Tuning a minibinder against a bacterial DUF952 protein

The target is a bacterial DUF952 domain-containing protein.

Target sequence: MIYKLLAAAEWAQARARGSYAGSAVDRRDGYVHLSGREQVVETAARHFAGQRGLVLLTVDPGLLGADLRWELSRGGALFPHLYAPLPVDAVVLAVDVPEDVPVPDAVAALVG

Starting binder: MTLAEALRRVAARRGVTVNLSDERAQRLAEFILRAMEEEGVLASGAEAFASLERQIKFTARVLQRHYRRYREENR

Computed backbone of the complex, before any changes:
């Protein structure tokens, strides 16, 4: 399973449209940034710390096809990059990230 | 009520949205019930999830585990 963190408002818009077009960073970079299980906690800590109103998506990589590529990125690890909008139909679970603990801790418990 | 609807309801009690199509949610729910029957938990129909909710918490982690097993066994 692979993961995406995003604002609840963005997820609501994606559900209405049938796909998620990506964050500003995703659009700048030319692909939707996704995370493996072992990467998503660091992503939460680096980029989402202190934010509220977040949703964690659990995504089935088997539903994404050839647009999903595992590419070398910072630190020499392979990261899942999706060269298309994320289809809503590839999302298995959507969970509001608990706001009573720091975001990285909440995310670690959800994927744990 | 269908098994898919029952699964969605018990997950929603734990803050989890099961975002699968009705067909996939139905197949996942059937897989979960079959696994519970093999563990000696006898259940029937959509009411099975309501009965199991008192024994098993359908959290995001539990649902992810069942979904991974479902995908591995239904290649």
């Amino acid at each position: 399973m692979i993961y995406k963190l995003l604002a609840a408002a963005e997820w609501a818009q994606a559900r209405a449209r049938g796909s998620y077009a990506g964050s500003a960073v995703d659009r700048r970079d030319g692909y939707v940034h996704l995370s493996g299980r072992e990467q998503v906690v660091e992503t939460a800590a680096r980029h989402f710390a202190g934010q509220r109103g977040l949703v964690l998506l659990t995504v089935d990589p088997g539903l994404l096809g050839a647009d999903l590529r595992w590419e070398l990125s910072r630190g020499g690890a392979l990261f899942p990059h999706l060269y298309a909008p994320l289809p809503v139909d590839a999302v298995v679970l959507a969970v509001d990230v608990p706001e009573d603990v720091p975001v990285p801790d909440a995310v670690a418990a959800l994927v744990g | 009520m269908t098994l898919a609807e029952a699964l969605r309801r018990v997950a929603a009690r734990r803050g989890v949205t099961v975002n699968l199509s009705d067909e996939r949610a139905q197949r996942l729910a059937e897989f979960i019930l079959r696994a519970m029957e093999e563990e000696g938990v006898l259940a029937s129909g959509a009411e099975a999830f309501a009965s199991l909710e008192r024994q098993i918490k359908f959290t995001a982690r539990v649902l992810q585990r069942h979904y991974r097993r479902y995908r591995e066994e239904n290649r």

All structures and effects on binding below are inferred from computation, and none is measured.

The first mutant is Q64L, in the binder's fourth helix. Q64 hydrogen bonds to target Y3 and the backbone of target L110, and rests against Y3 and T58. The replacement is predicted to impair binding. Leucine reaches target M1, T58 and L93, but its side chain cannot make hydrogen bonds, and the new hydrophobic contact probably does not repay their loss. The starting design remains the parent sequence.

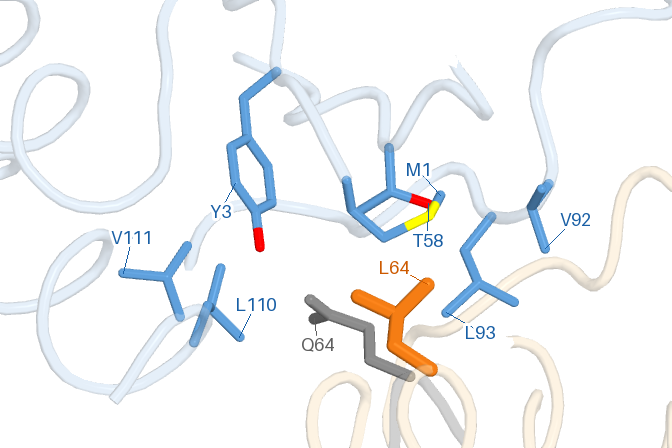
Q64L near target Y3, T58 and L110, with the old side chain in gray, the new one in orange and target residues in blue. In every panel, a dashed line is a polar contact in that particular model; the discussion ignores those that don't recur across predictions.

Next comes I56G+Q64L, which adds a replacement at a binder loop position with no steady target contact. Built from the same parent sequence, this mutant is the stronger binder in the prediction. L64 now lies against target L93 and L110, and binder V18 also meets L93. Since Q64L alone loses ground, I56G makes the difference in this pairing. Glycine makes no steady contact either, so its flexibility may let the helix seat the leucine better. Both replacements enter the parent sequence.

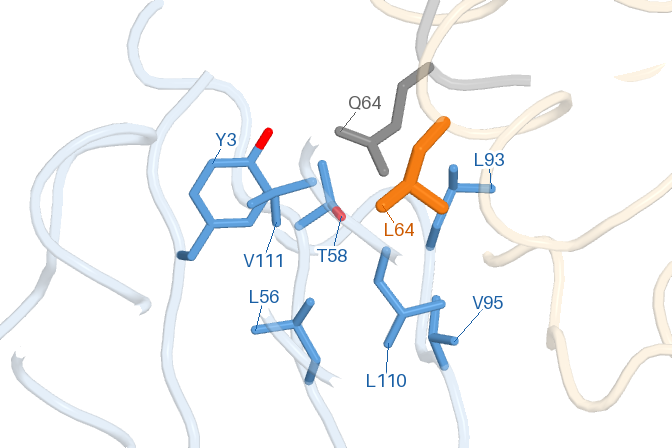
Q64L among target L93, V95 and L110.

L20M+R68K alters binder L20, a loop residue resting on target V92, and R68, which sits in the fourth helix against target R37 despite their like charges. With these in place, predicted binding is weaker than for the parent sequence. Methionine keeps the V92 contact, but lysine only grazes the target, and binder V18 slips off L93. Positive charge alone may not be enough at 68, although either replacement could be responsible.

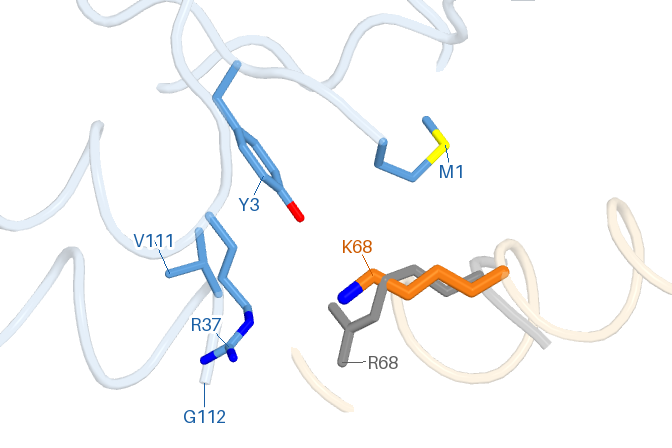
R68K beside target M1, R37 and V111.

V16F+L64F changes V16, on the binder's strand against target L93 and V95, and L64, which touches target L93 and L110. Under this pair, predicted affinity drops steeply. No reliable bound arrangement emerges, so there are no new contacts to read. Two rings aimed at the same patch may simply crowd it.

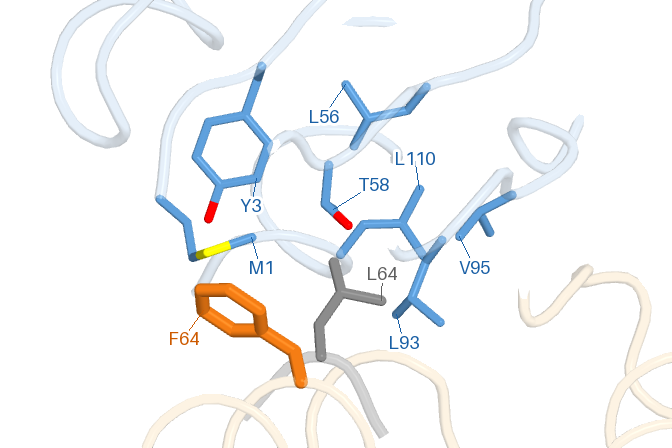
L64F with target L93, V95 and L110 around it.

R24F+L64V replaces R24, in the binder's second helix and only brushing target D60 and L63, and shortens L64 where it meets target L93 and L110. The pair is not expected to move binding. F24 finds no steady partner, while V64 shifts to target M1 and T58. Binder A60 picks up target V95, which may help offset the lost leucine contacts. The parent sequence stays as it is.

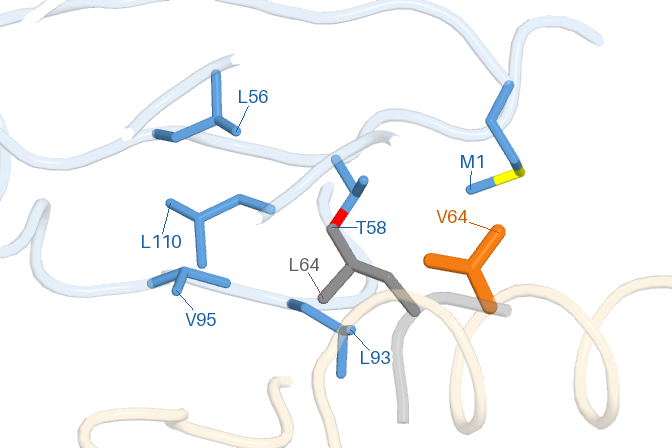
L64V near target M1, T58 and L93.

A6G lies in the binder's first helix, where the alanine has no lasting contact with the target. This mutant is predicted to bind more strongly than the parent sequence. Glycine has no steady contact either, and it usually destabilizes helices, so the contacts do not explain the gain. A6G is carried forward.

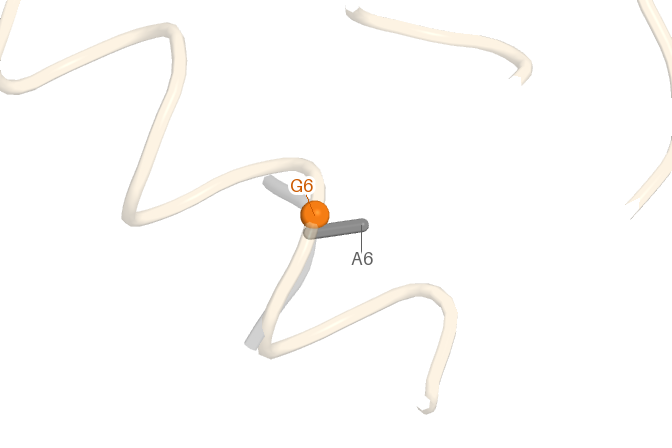
A6G, with no target residue close enough to draw.

V16E+T17W edits the binder's strand, where V16 covers target L93 and V95 and T17 forms a backbone hydrogen bond with target A94. With both in place, modelled binding is far weaker, and the complex cannot be placed with confidence. Putting a charge against hydrophobic side chains is a plausible cause, though the bulky tryptophan could also disturb the strand pairing.

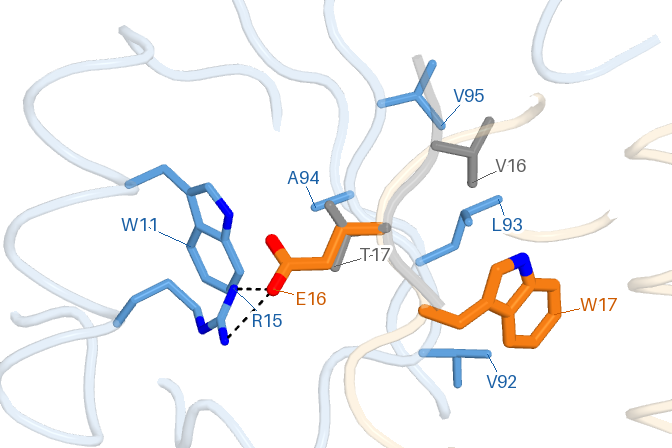
V16E+T17W alongside target L93, A94 and V95.

L64V+R68W stays within the fourth helix. In the current parent sequence, L64 touches target L93, V95 and L110, while R68 lies against target M1 and R37 and hydrogen bonds to the backbone of V111. Under these replacements, computed affinity falls sharply. Valine merely skims Y3 and L93, and tryptophan keeps only M1. L64V was tolerated in an earlier pairing, so suspicion falls on the loss of the arginine, or on the combination.

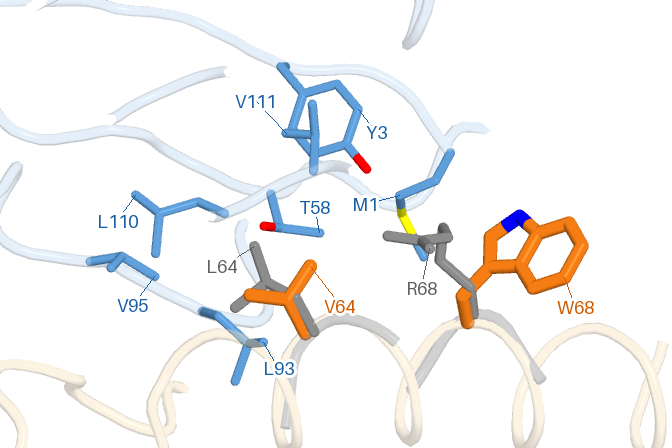
L64V+R68W facing target M1, Y3, L93 and V111.

R24Q+L63Y changes the lightly engaged R24 and the binder's own L63, which leans on target L93 from the fourth helix. The pair is predicted to impair binding severely, and it yields no trustworthy complex. Position 24 has already accepted phenylalanine, so the likelier problem is a large, polar-tipped tyrosine in a space suited to leucine.

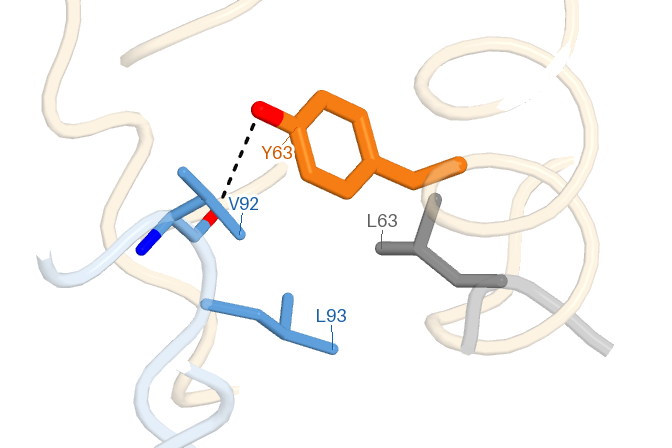
L63Y next to target V92 and L93.

L20N+R71K replaces the leucine on target V92 and R71, a fourth-helix residue that lies against target D60 and forms a salt bridge with it. This mutant is a much weaker binder than the parent sequence in the model. Asparagine still touches V92 and lysine keeps the salt bridge, but the close packing on D60 goes, and binder R68 leaves target M1. A polar residue on V92 or a poorer fit at 71 might contribute, though these modest changes do not fully explain the drop.

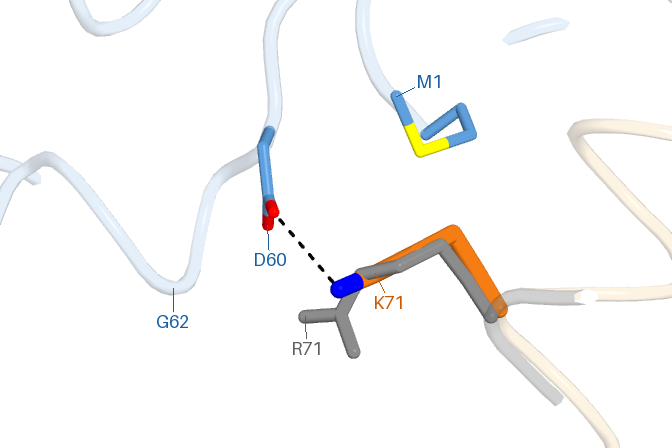
R71K near target M1 and D60.

R24E+A35V falls in the second helix, where R24 grazes target D60 and L63 and A35 has no steady contact. With this pair in place, predicted binding is about the same as for the parent sequence, which is retained. Neither new residue engages the target. Even a charge reversal is tolerated, suggesting that position 24 contributes little.

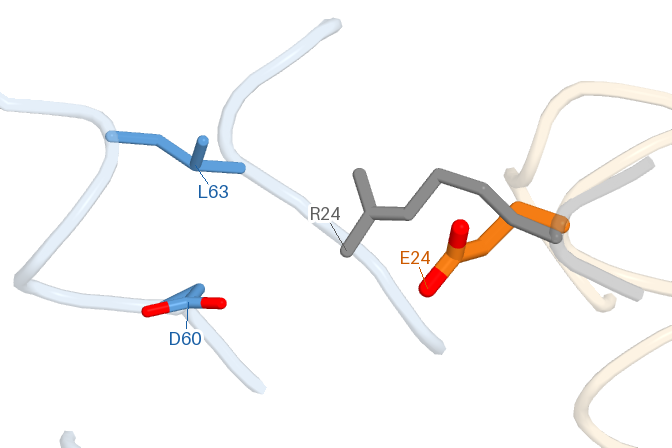
R24E with target D60 and L63.

L20I+R68H returns to the leucine on target V92 and the arginine that reaches target M1, R37 and V111. Under these replacements, expected affinity goes down. Isoleucine holds on to V92, whereas histidine only brushes M1. The shorter side chain probably cannot reach the V111 backbone, though L20I may share the cost.

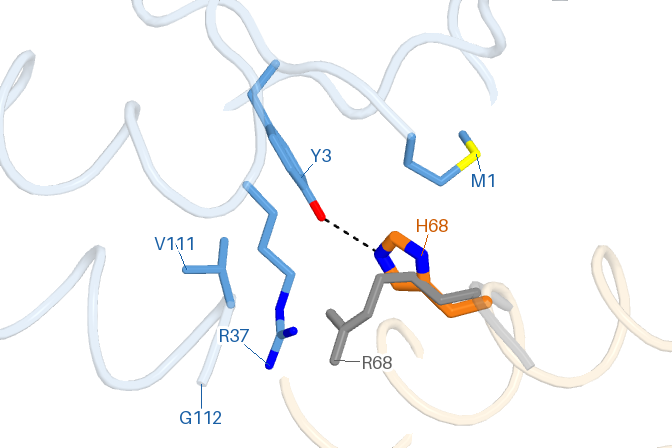
R68H near target M1, R37 and V111.

L20Y+Y67H pairs another replacement over target V92 with one at Y67, which spans target M1, V92 and L93 from the fourth helix. The pair leaves predicted binding essentially unmoved and is not kept. Y20 stays on V92, and H67 retains M1 and L93. Binder L63 loses target L93, but binder R61 gains a hydrogen bond to the backbone of target A109, so gains and losses may balance.

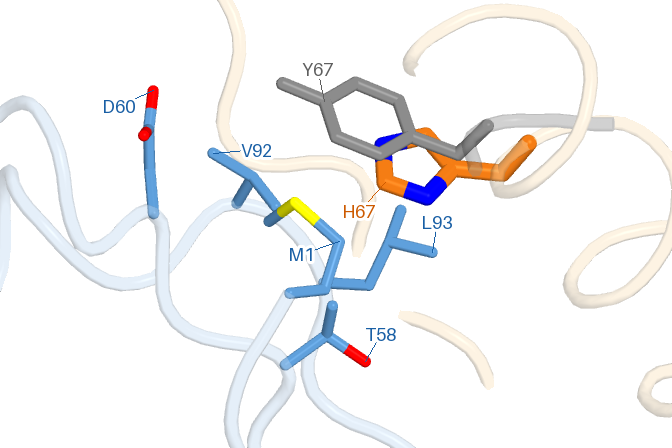
Y67H among target M1, V92 and L93.

T17Y+L64F changes the strand residue paired with target A94 and the leucine on target L93, V95 and L110. Against the parent sequence, this mutant is by far the weaker binder in the prediction, with no dependable docked structure. Both mutants carrying L64F behave this way, which suggests crowding at 64, but each also puts a ring on the strand.

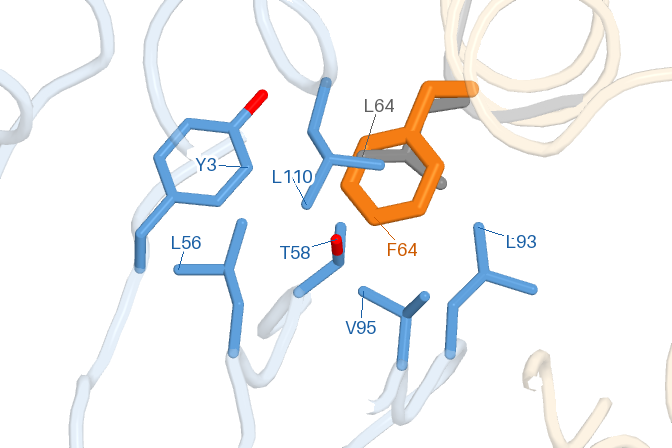
L64F facing target T58, L93 and L110.

R14Q+H66Q alters residues in the binder's first and fourth helices, neither in steady contact with the target. With both in place, binding is predicted to be stronger. The glutamines stay clear of the target too, while binder R71 gains contact with target M1. The effect is presumably indirect and cannot be assigned to either replacement. Both join the parent sequence.

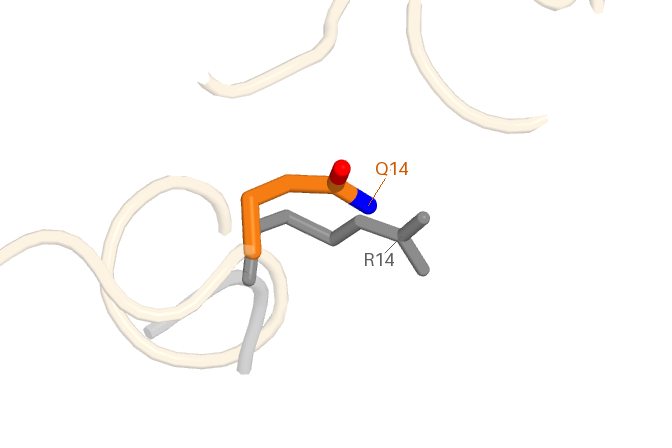
R14Q, with no target residue within drawing range.

A60E+R68F changes two fourth-helix residues: A60, which skims target V95 and L110, and R68, with its contacts to target M1, R37 and V111. Under this pair, modelled affinity plunges. F68 has no steady contact, and E60 brings a charge to the edge of hydrophobic L93, V95 and L110. Both are plausible costs. Every mutant lacking R68 has fared worse, though none changes it alone.

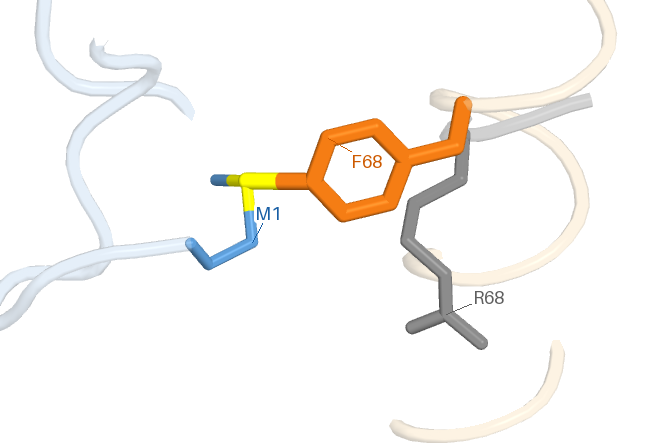
R68F near target M1, with the old binder overlaid on the new pose.

V16L+Y67M enlarges the valine on target L93 and V95 and replaces Y67, which here touches target M1, V92 and L93 and hydrogen bonds to D60. The pair is predicted to damage binding badly, leaving the binder's placement uncertain. The strand may need a compact, beta-branched residue at 16, or position 67 may need a ring, which the tolerated histidine supplied.

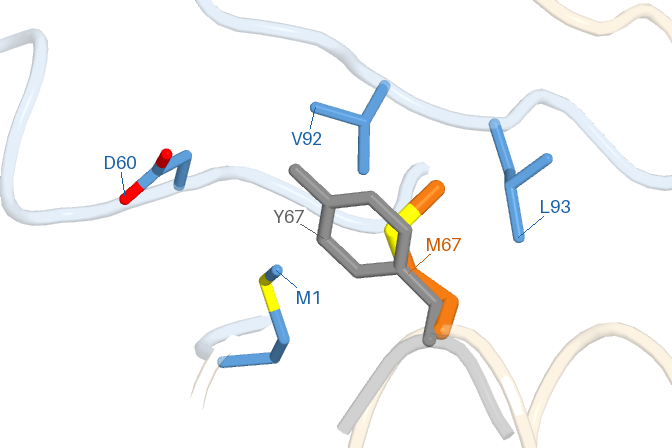
Y67M beside target M1, D60, V92 and L93.

V18L+L63F enlarges two binder residues that both rest on target L93, one from the strand and one from the fourth helix. This mutant is predicted to be a far weaker binder than the parent sequence. Both new side chains still touch L93, but binder V16 and L64 lose it, and binder R61 leaves target L110. The extra bulk seems to push its neighbors away.

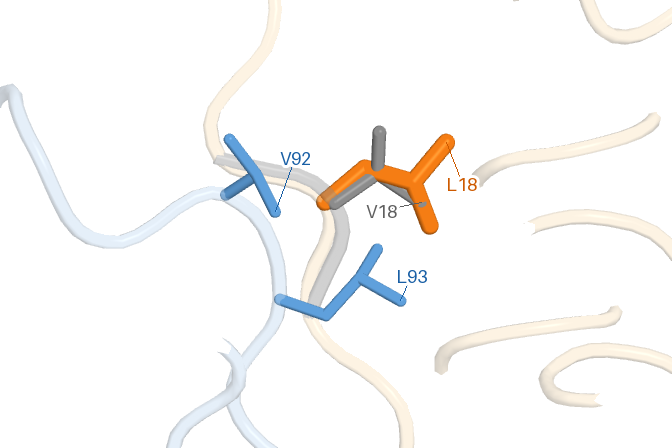
V18L against target V92 and L93.

The best design overall carries A6G+R14Q+I56G+Q64L+H66Q. It is predicted to bind far better than the starting design, with a confidently modelled interface, although only L64 among its new residues makes steady contact with the target.

Final binder: MTLAEGLRRVAARQGVTVNLSDERAQRLAEFILRAMEEEGVLASGAEAFASLERQGKFTARVLLRQYRRYREENR

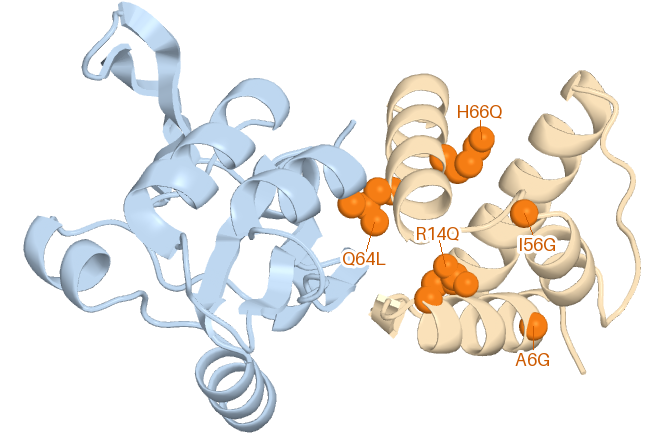
The final complex, with the target in pale blue, the binder in pale orange and side chains that differ from the start as orange spheres.

For this target, the predictions favor a binder strand that pairs with the target's own, with backbone hydrogen bonds from binder G15, T17 and N19 to target D96, A94 and V92. Target L93 is the hydrophobic center, best surrounded by modest aliphatic side chains: valines at binder 16 and 18 and leucines at 63 and 64, the last paying off alongside G56. Binder 20 covers target V92 and can be leucine or, in one pairing, tyrosine.

Along the fourth helix, the predictions favor R61 against target A109 and L110, a ring at 67 over target M1 and L93, R68 reaching the target's V111 backbone, and R71 paired with target D60. They disfavor added bulk at binder 16, 17, 18, 63 and 64, negative charge at 16 or 60, and giving up R68, though all these lessons come from paired replacements. Positions away from the interface also deserve testing, since every predicted gain here involves at least one.